Q: The target is a DUF1569 domain-containing protein from Flavobacterium: MKKLHLLLEELETKIKYRDIENLSVSKSNVSWHINHTLKVLILIIETLKNSKPNEYKRSFNFKKQFVFITGVIPRGKAKAPKSVQSFDEITLDDLLLQLKNAKFSVCLLNHLNDNCNFIHSYFGVLNLKETEKFLIIHTKHHIKIINDIVQKKS

The starting design is a 67-residue minibinder: QPLPPEVVRQQARRVVRRMERAIEAYERTGDPRYREAFYRAIRLYLRLPEAARELVIREFLAELYSQ

This is the structural model for those sequences.
Amino acid sequence: MKKLHLLLEELETKIKYRDIENLSVSKSNVSWHINHTLKVLILIIETLKNSKPNEYKRSFNFKKQFVFITGVIPRGKAKAPKSVQSFDEITLDDLLLQLKNAKFSVCLLNHLNDNCNFIHSYFGVLNLKETEKFLIIHTKHHIKIINDIVQKKS
Amino acid sequence: QPLPPEVVRQQARRVVRRMERAIEAYERTGDPRYREAFYRAIRLYLRLPEAARELVIREFLAELYSQ
Repeated sequence: MKKLHLLLEELETKIKYRDIENLSVSKSNVSWHINHTLKVLILIIETLKNSKPNEYKRSFNFKKQFVFITGVIPRGKAKAPKSVQSFDEITLDDLLLQLKNAKFSVCLLNHLNDNCNFIHSYFGVLNLKETEKFLIIHTKHHIKIINDIVQKKS
Repeated sequence: QPLPPEVVRQQARRVVRRMERAIEAYERTGDPRYREAFYRAIRLYLRLPEAARELVIREFLAELYSQ
């Protein structure tokens, strides 16, 4: 929880770069990465909140173990939003609202049962602690991409 | 300083093969010793030069990359 809050503060510092893009790093600009990261965080925490802890069954997954031990997610192809490759405008107000909602969502984690769960399409079922670790890794991944997009002195 | 590309590819391929063999053996047998073999392969990954580590990530996590 504390690590996620610090990462949201770090994302907030990147909003001033929201319109910057660098096609050699990503096909999406900074605002997309901020918005995507916040939406994933909000959606996953809502899924945890609505899950059934008594149905959680721990499972072993090798790719999950690799990612959780190393802290590394590969960078995907730089992608525009899926449909028609059009650029949907993400406004400053959109980012500020999503940030506010994400901060609230992170606070909710302290109140969830340890066996709340989220089914990741690649890693399988994650409990509360595993999901928090995934969100940390995922948020750091996009912050690194954002930093690479804004780097001007390469 | 930078290693030749062939050496980098060879180093990465060796680690990926060790990880994949451990997974295949575990899926076939259920023997927890193959989980330990996988963890040992992760330790080999961590000692690789950065260029080789990047190739391991791209190959071993290819399905996550495409989803």

Where do they meet?

A: The binder's three helices cover a largely hydrophobic patch. It includes the target's helical F62, K63, Q65, F66, V67, I69 and T70, its loop residues F60, V72 to K77 and Y122, and F123 on a strand. Every structure and outcome here comes from computation, not from laboratory measurement.

Q: The first mutant is I23W/Y26V/R35K. All three binder residues rest on target F62, and R35 also meets target F60. How does it fare?

A: It is expected to be a much weaker binder than the start. W23 adds target K63, but K35 loses target F62, and binder Y39 loses target Q65. Reshaping so much around one ring may spoil the fit.

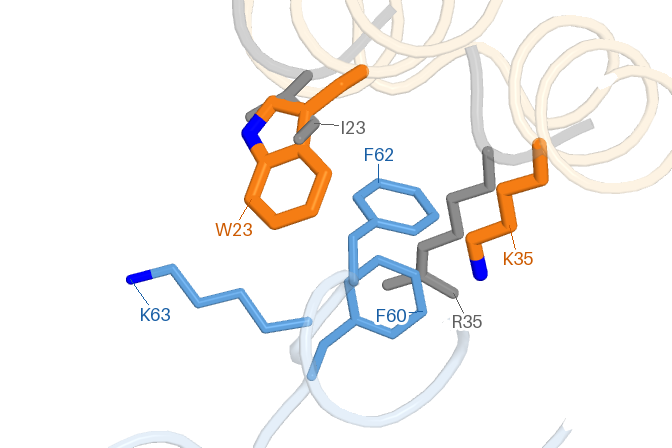
I23W and R35K beside target F60, F62 and K63, with old side chains gray, new ones orange and target residues blue. Dashes in these pictures mark polar contacts in a single prediction; the text goes by what most predictions agree on, which may be fewer bonds.

Q: What about M19R/Y45F/F60E? All three original side chains touch target F66, with Y45 also on T70 and binder F60 on K63.

A: The mutant is far inferior by the score, and its placement is uncertain. Two new charges around a hydrophobic ring are a plausible cause.

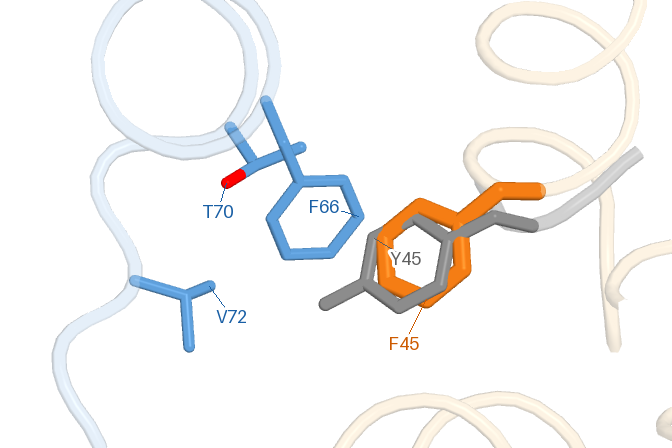
Y45F near target F66, T70 and V72.

Q: In I23N/Y26F/L61R, the first two positions face target F62 from helix 1, while L61 in helix 3 lies against target K63, F66, V67 and P74.

A: This is predicted to weaken binding greatly, and no reliable pose emerges. Asparagine and arginine probably suit these oily surfaces poorly.

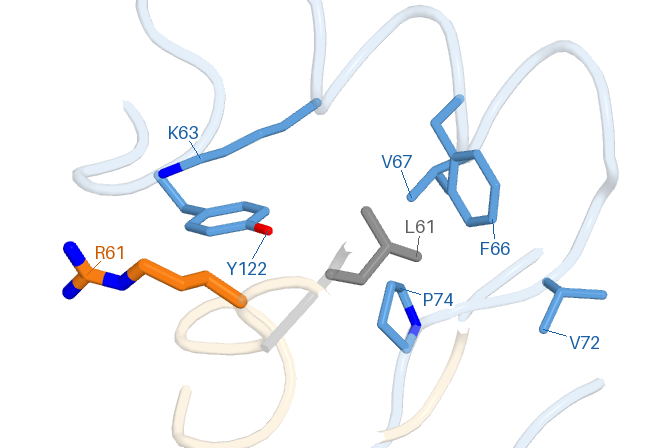
L61R among target K63, F66, V67 and P74.

Q: And Y39R/E63R? Y39 in helix 2 hydrogen-bonds to target Q65 and touches I69; E63 leans on target Y122.

A: By the score it is far inferior. R39 keeps the hydrogen bond, but R63 finds no stable partner and the binder shifts. Repulsion from target K63 may contribute.

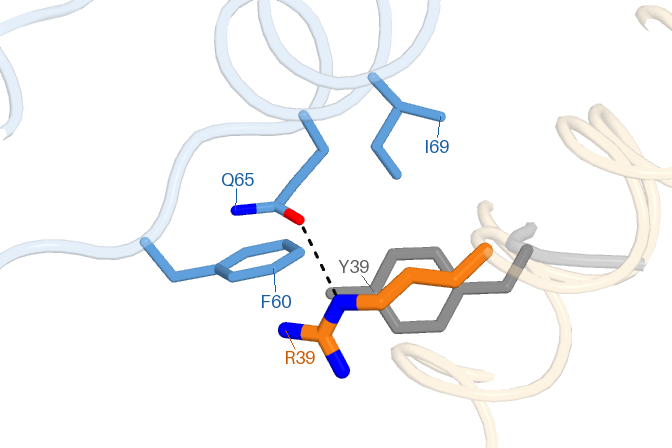
Y39R beside target Q65 and I69.

Q: Next is M19L/R35K/L64I. M19 touches target F66, R35 target F60 and F62, and L64 target Y122 and F123.

A: It is expected to be a stronger binder and becomes the running best. L19 and K35 keep those partners, I64 adds target P74, and binder E63 gains a salt bridge to target K63. The packing may be snugger, though no single mutation can take the credit.

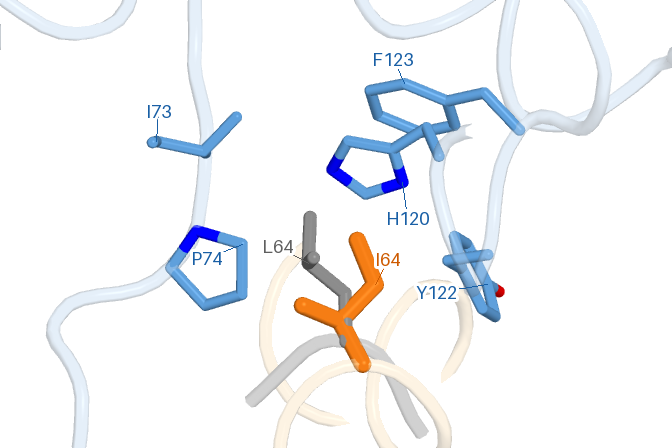
L64I near target P74, Y122 and F123.

Q: What does L61R/E63P do to that design? L61 sits on target F66, V67 and P74, while E63 engages target K63 and Y122.

A: It is predicted to weaken binding sharply. The pose moves, R61 has no lasting contact, and P63 only grazes target K63. Proline removes the charge pairing and may distort helix 3.

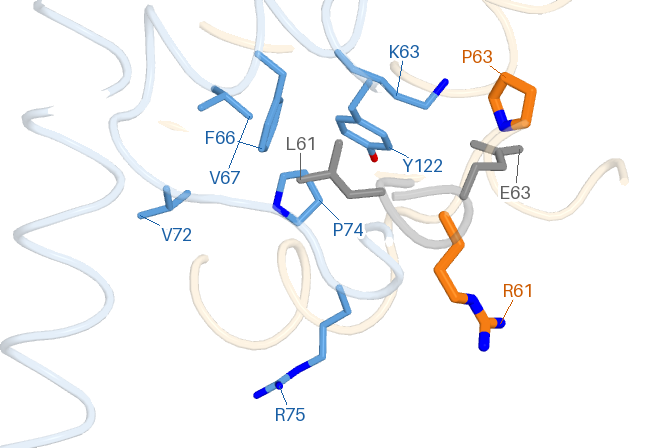
L61R and E63P near target K63, F66, P74 and Y122.

Q: L61N/I64L/Q67S changes the same leucine, the isoleucine on target P74, Y122 and F123, and a tail glutamine with no steady partner.

A: The mutant is far inferior to the running best by the score. In a shifted pose, N61 makes only a backbone hydrogen bond to target K63, L64 keeps just target Y122, and S67 stays free. Lost hydrophobic packing is the likely cost.

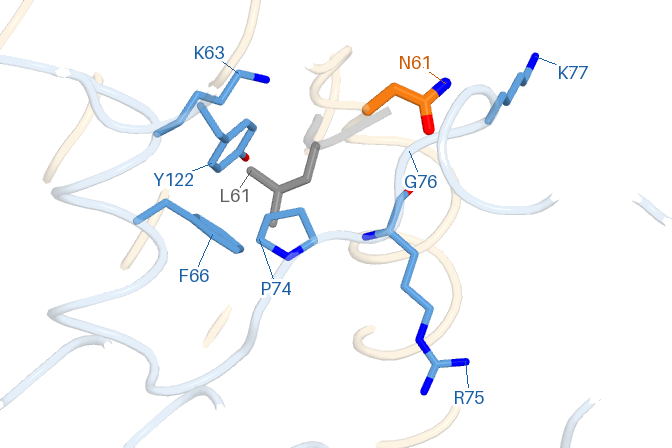
L61N near target K63, F66 and P74.

Q: How about F60V/I64F? Binder F60 lies on target K63 and F66, with a backbone hydrogen bond to K63, and I64 spans target P74, Y122 and F123.

A: A much weaker binder is expected. V60 keeps the bond but stops packing on target K63, and F64 trades target F123 for I73. Both remain hydrophobic, so shape seems to matter too.

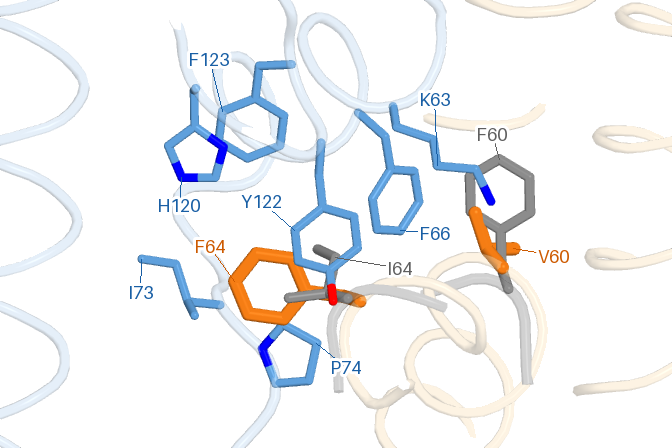
I64F and F60V near target K63, F66, I73 and F123.

Q: Y26F/Q67L alters a ring on target F62 and the unengaged tail glutamine.

A: It is about level by the score and is not kept. F26 still meets target F62, suggesting the hydroxyl is dispensable. L67 gains a backbone hydrogen bond to target H36, while binder E63 loses its salt bridge.

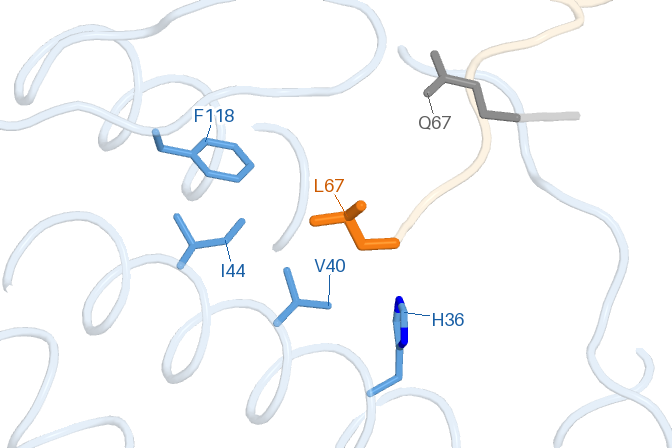
Q67L near target H36, V40, I44 and F118, with the old binder overlaid on the new pose.

Q: What of F60M/L61K? These binder neighbors share target F66, with F60 also on K63 and L61 on V67 and P74.

A: The pair is predicted to weaken binding greatly. The binder shifts, M60 holds only target F66, and K61 holds nothing steadily. A charge probably cannot settle where the leucine sat.

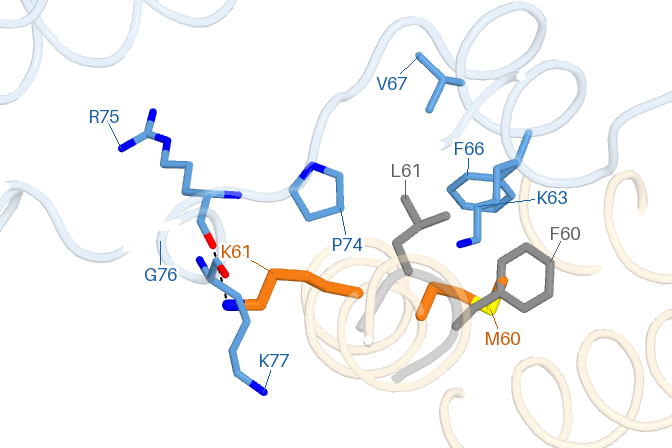
L61K and F60M near target K63, F66, V67 and P74.

Q: And F60H/L61M, at the same two positions around target F66?

A: That mutant is inferior by the score. H60 keeps target F66 but loses K63, while M61 touches target P74 and Y122, leaving F66 and V67. Methionine's nonpolar chain may soften the loss without reproducing leucine's fit.

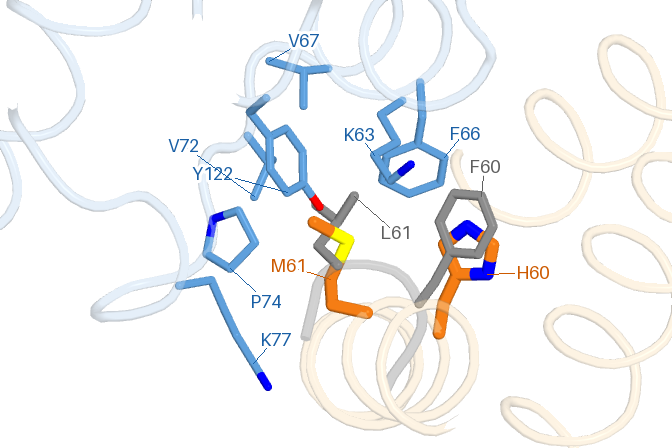
L61M and F60H near target K63, F66, P74 and Y122.

Q: F60L/L61H/Q67A replaces that pair again, along with the free glutamine.

A: It is expected to be a far weaker binder. The pose changes, leaving L60 on target F66 alone, H61 on target P74 and K77, and A67 unengaged. The more polar histidine seems a poor match for the leucine's site.

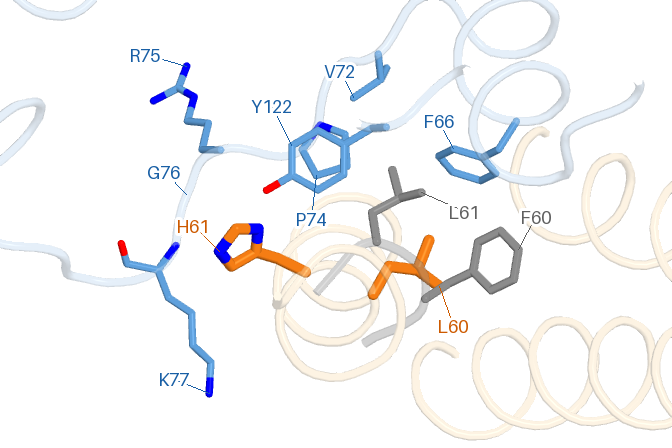
L61H and F60L near target F66, P74 and K77.

Q: Consider Y26K/Y39W/F60T. These binder rings contact target F62, target Q65 and I69, and target K63 and F66, respectively.

A: Together the mutations are predicted to weaken binding severely, with no dependable pose. Losing two rings from the aromatic patch may be responsible.

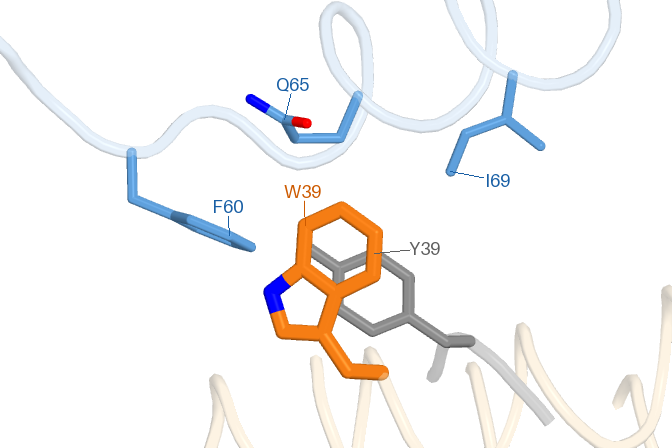
Y39W near target F60, Q65 and I69.

Q: In K35M/E63V, the lysine lies along target F60 and F62, and the glutamate bonds to target K63 and Y122.

A: A weaker binder is expected. M35 keeps both rings, whereas V63 loses its partners, which points tentatively to the missing glutamate.

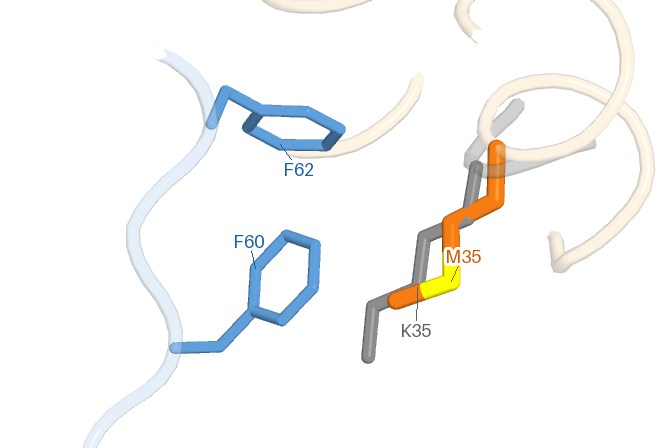
K35M beside target F60 and F62.

Q: What about Y45M/I57V/L61F? Y45 touches target F66 and T70, I57 target V72 and P74, and L61 target F66, V67 and P74.

A: By the score it is inferior. F61 adds target K63 and V57 adds target F66, but M45 loses target T70, and binder I64 loses target F123. The larger ring may nudge neighboring contacts apart.

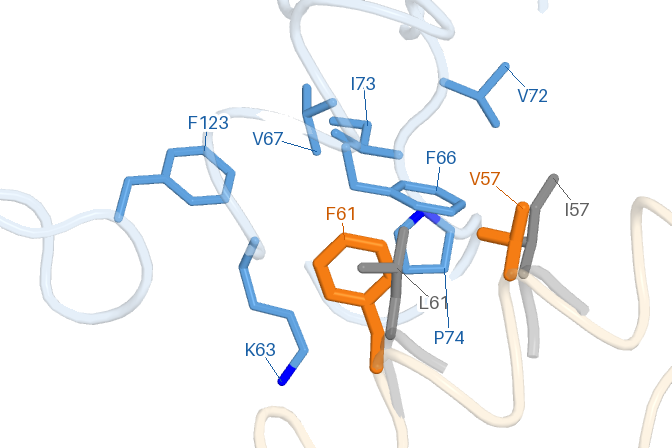
L61F and I57V near target K63, F66, V72 and P74.

Q: F60Y/Y65L changes the binder ring on target K63 and F66, and the tail tyrosine on target R75 and G76.

A: It is predicted to weaken binding. Y60 keeps its contacts, L65 moves to target P74, and binder E63 loses its salt bridge. These contacts do not clearly explain the decline.

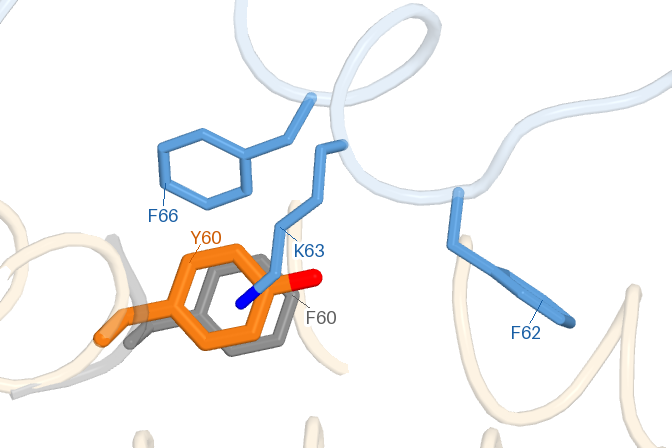
F60Y near target F62, K63 and F66.

Q: And F38R/L61H? F38 in helix 2 bridges target F62 and F66, and L61 covers target F66, V67 and P74.

A: This mutant is far inferior by the score and cannot be placed with confidence. Both mutations bring polar groups to target F66, which probably disrupts the hydrophobic center.

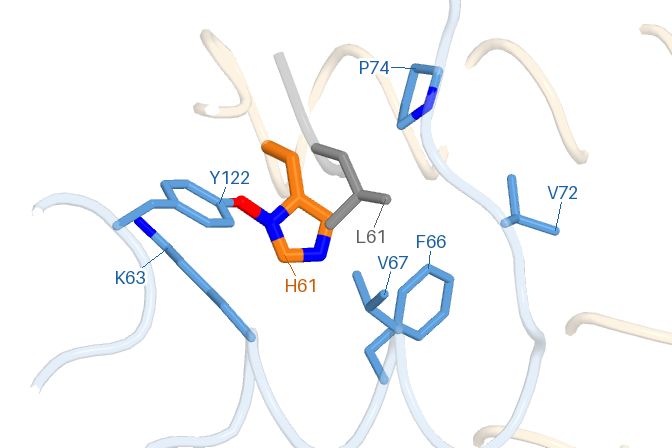
L61H near target F66, V67 and P74.

Q: In V56A/Y65A, V56 only brushes target F66, and Y65 rests on target R75 and G76.

A: The pair is predicted to strengthen binding and becomes the running best. A56 has no steady contact and A65 touches target P74. Binder I57 gains target F66 and I73, and binder E63 adds a backbone hydrogen bond to target Y122, though L61 loses target V67. Less bulk may let helix 3 settle better.

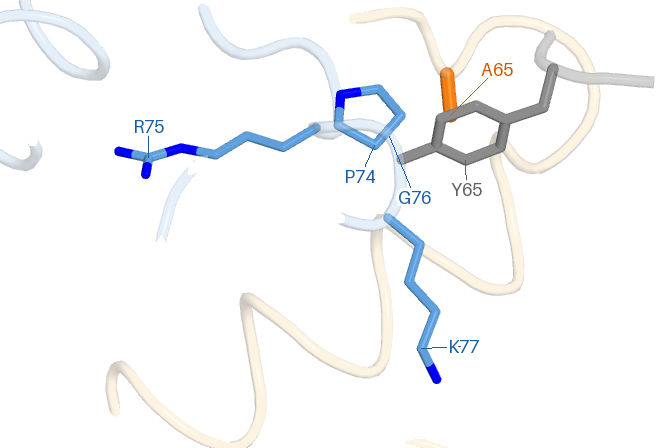
Y65A beside target P74, R75, G76 and K77.

Q: What about I23V/I57V/Q67L? I23 touches target F62, I57 target F66 and V72 to P74, and Q67 now meets target K27 and G76.

A: Predicted binding is essentially unchanged, so the running best stands. V23 keeps target F62, V57 loses only target I73, and L67 moves to target H120. Modest trimming seems tolerable here.

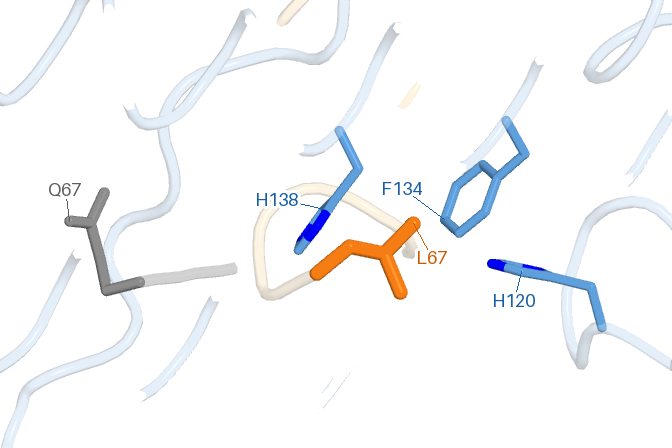
Q67L near target H120, F134 and H138, with the old binder overlaid on the new pose.

Q: Which design is best overall?

A: The one carrying M19L/R35K/V56A/L64I/Y65A, which is superior to the start by the score and has a confidently predicted interface: QPLPPEVVRQQARRVVRRLERAIEAYERTGDPRYKEAFYRAIRLYLRLPEAARELAIREFLAEIASQ

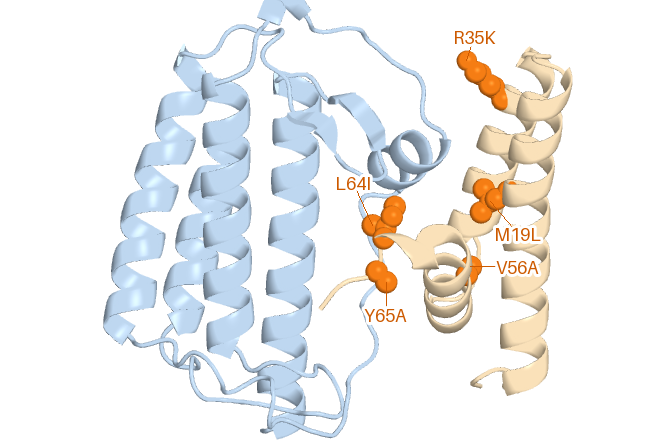
The final complex, with the target pale blue, the binder pale orange and the changed side chains as orange spheres.

Q: What does this target want from a binder?

A: The predictions favor hydrophobic cover for target F62 and F66, supplied by binder L19, I23, Y26, F38, I42, Y45, I57, F60 and L61. Every mutant replacing binder F60 or L61 is inferior by the score, though always alongside other mutations.

Around that center, they favor binder K35 along target F60 and F62, Y39 hydrogen-bonded to target Q65, E63 near target K63 and Y122, and I64 on target Y122 and F123. Small residues at binder 56 and 65 are favored as a pair, while 67 appears permissive. They disfavor charged or polar groups in the hydrophobic center, especially at binder 61, and replacing the glutamate at binder 63.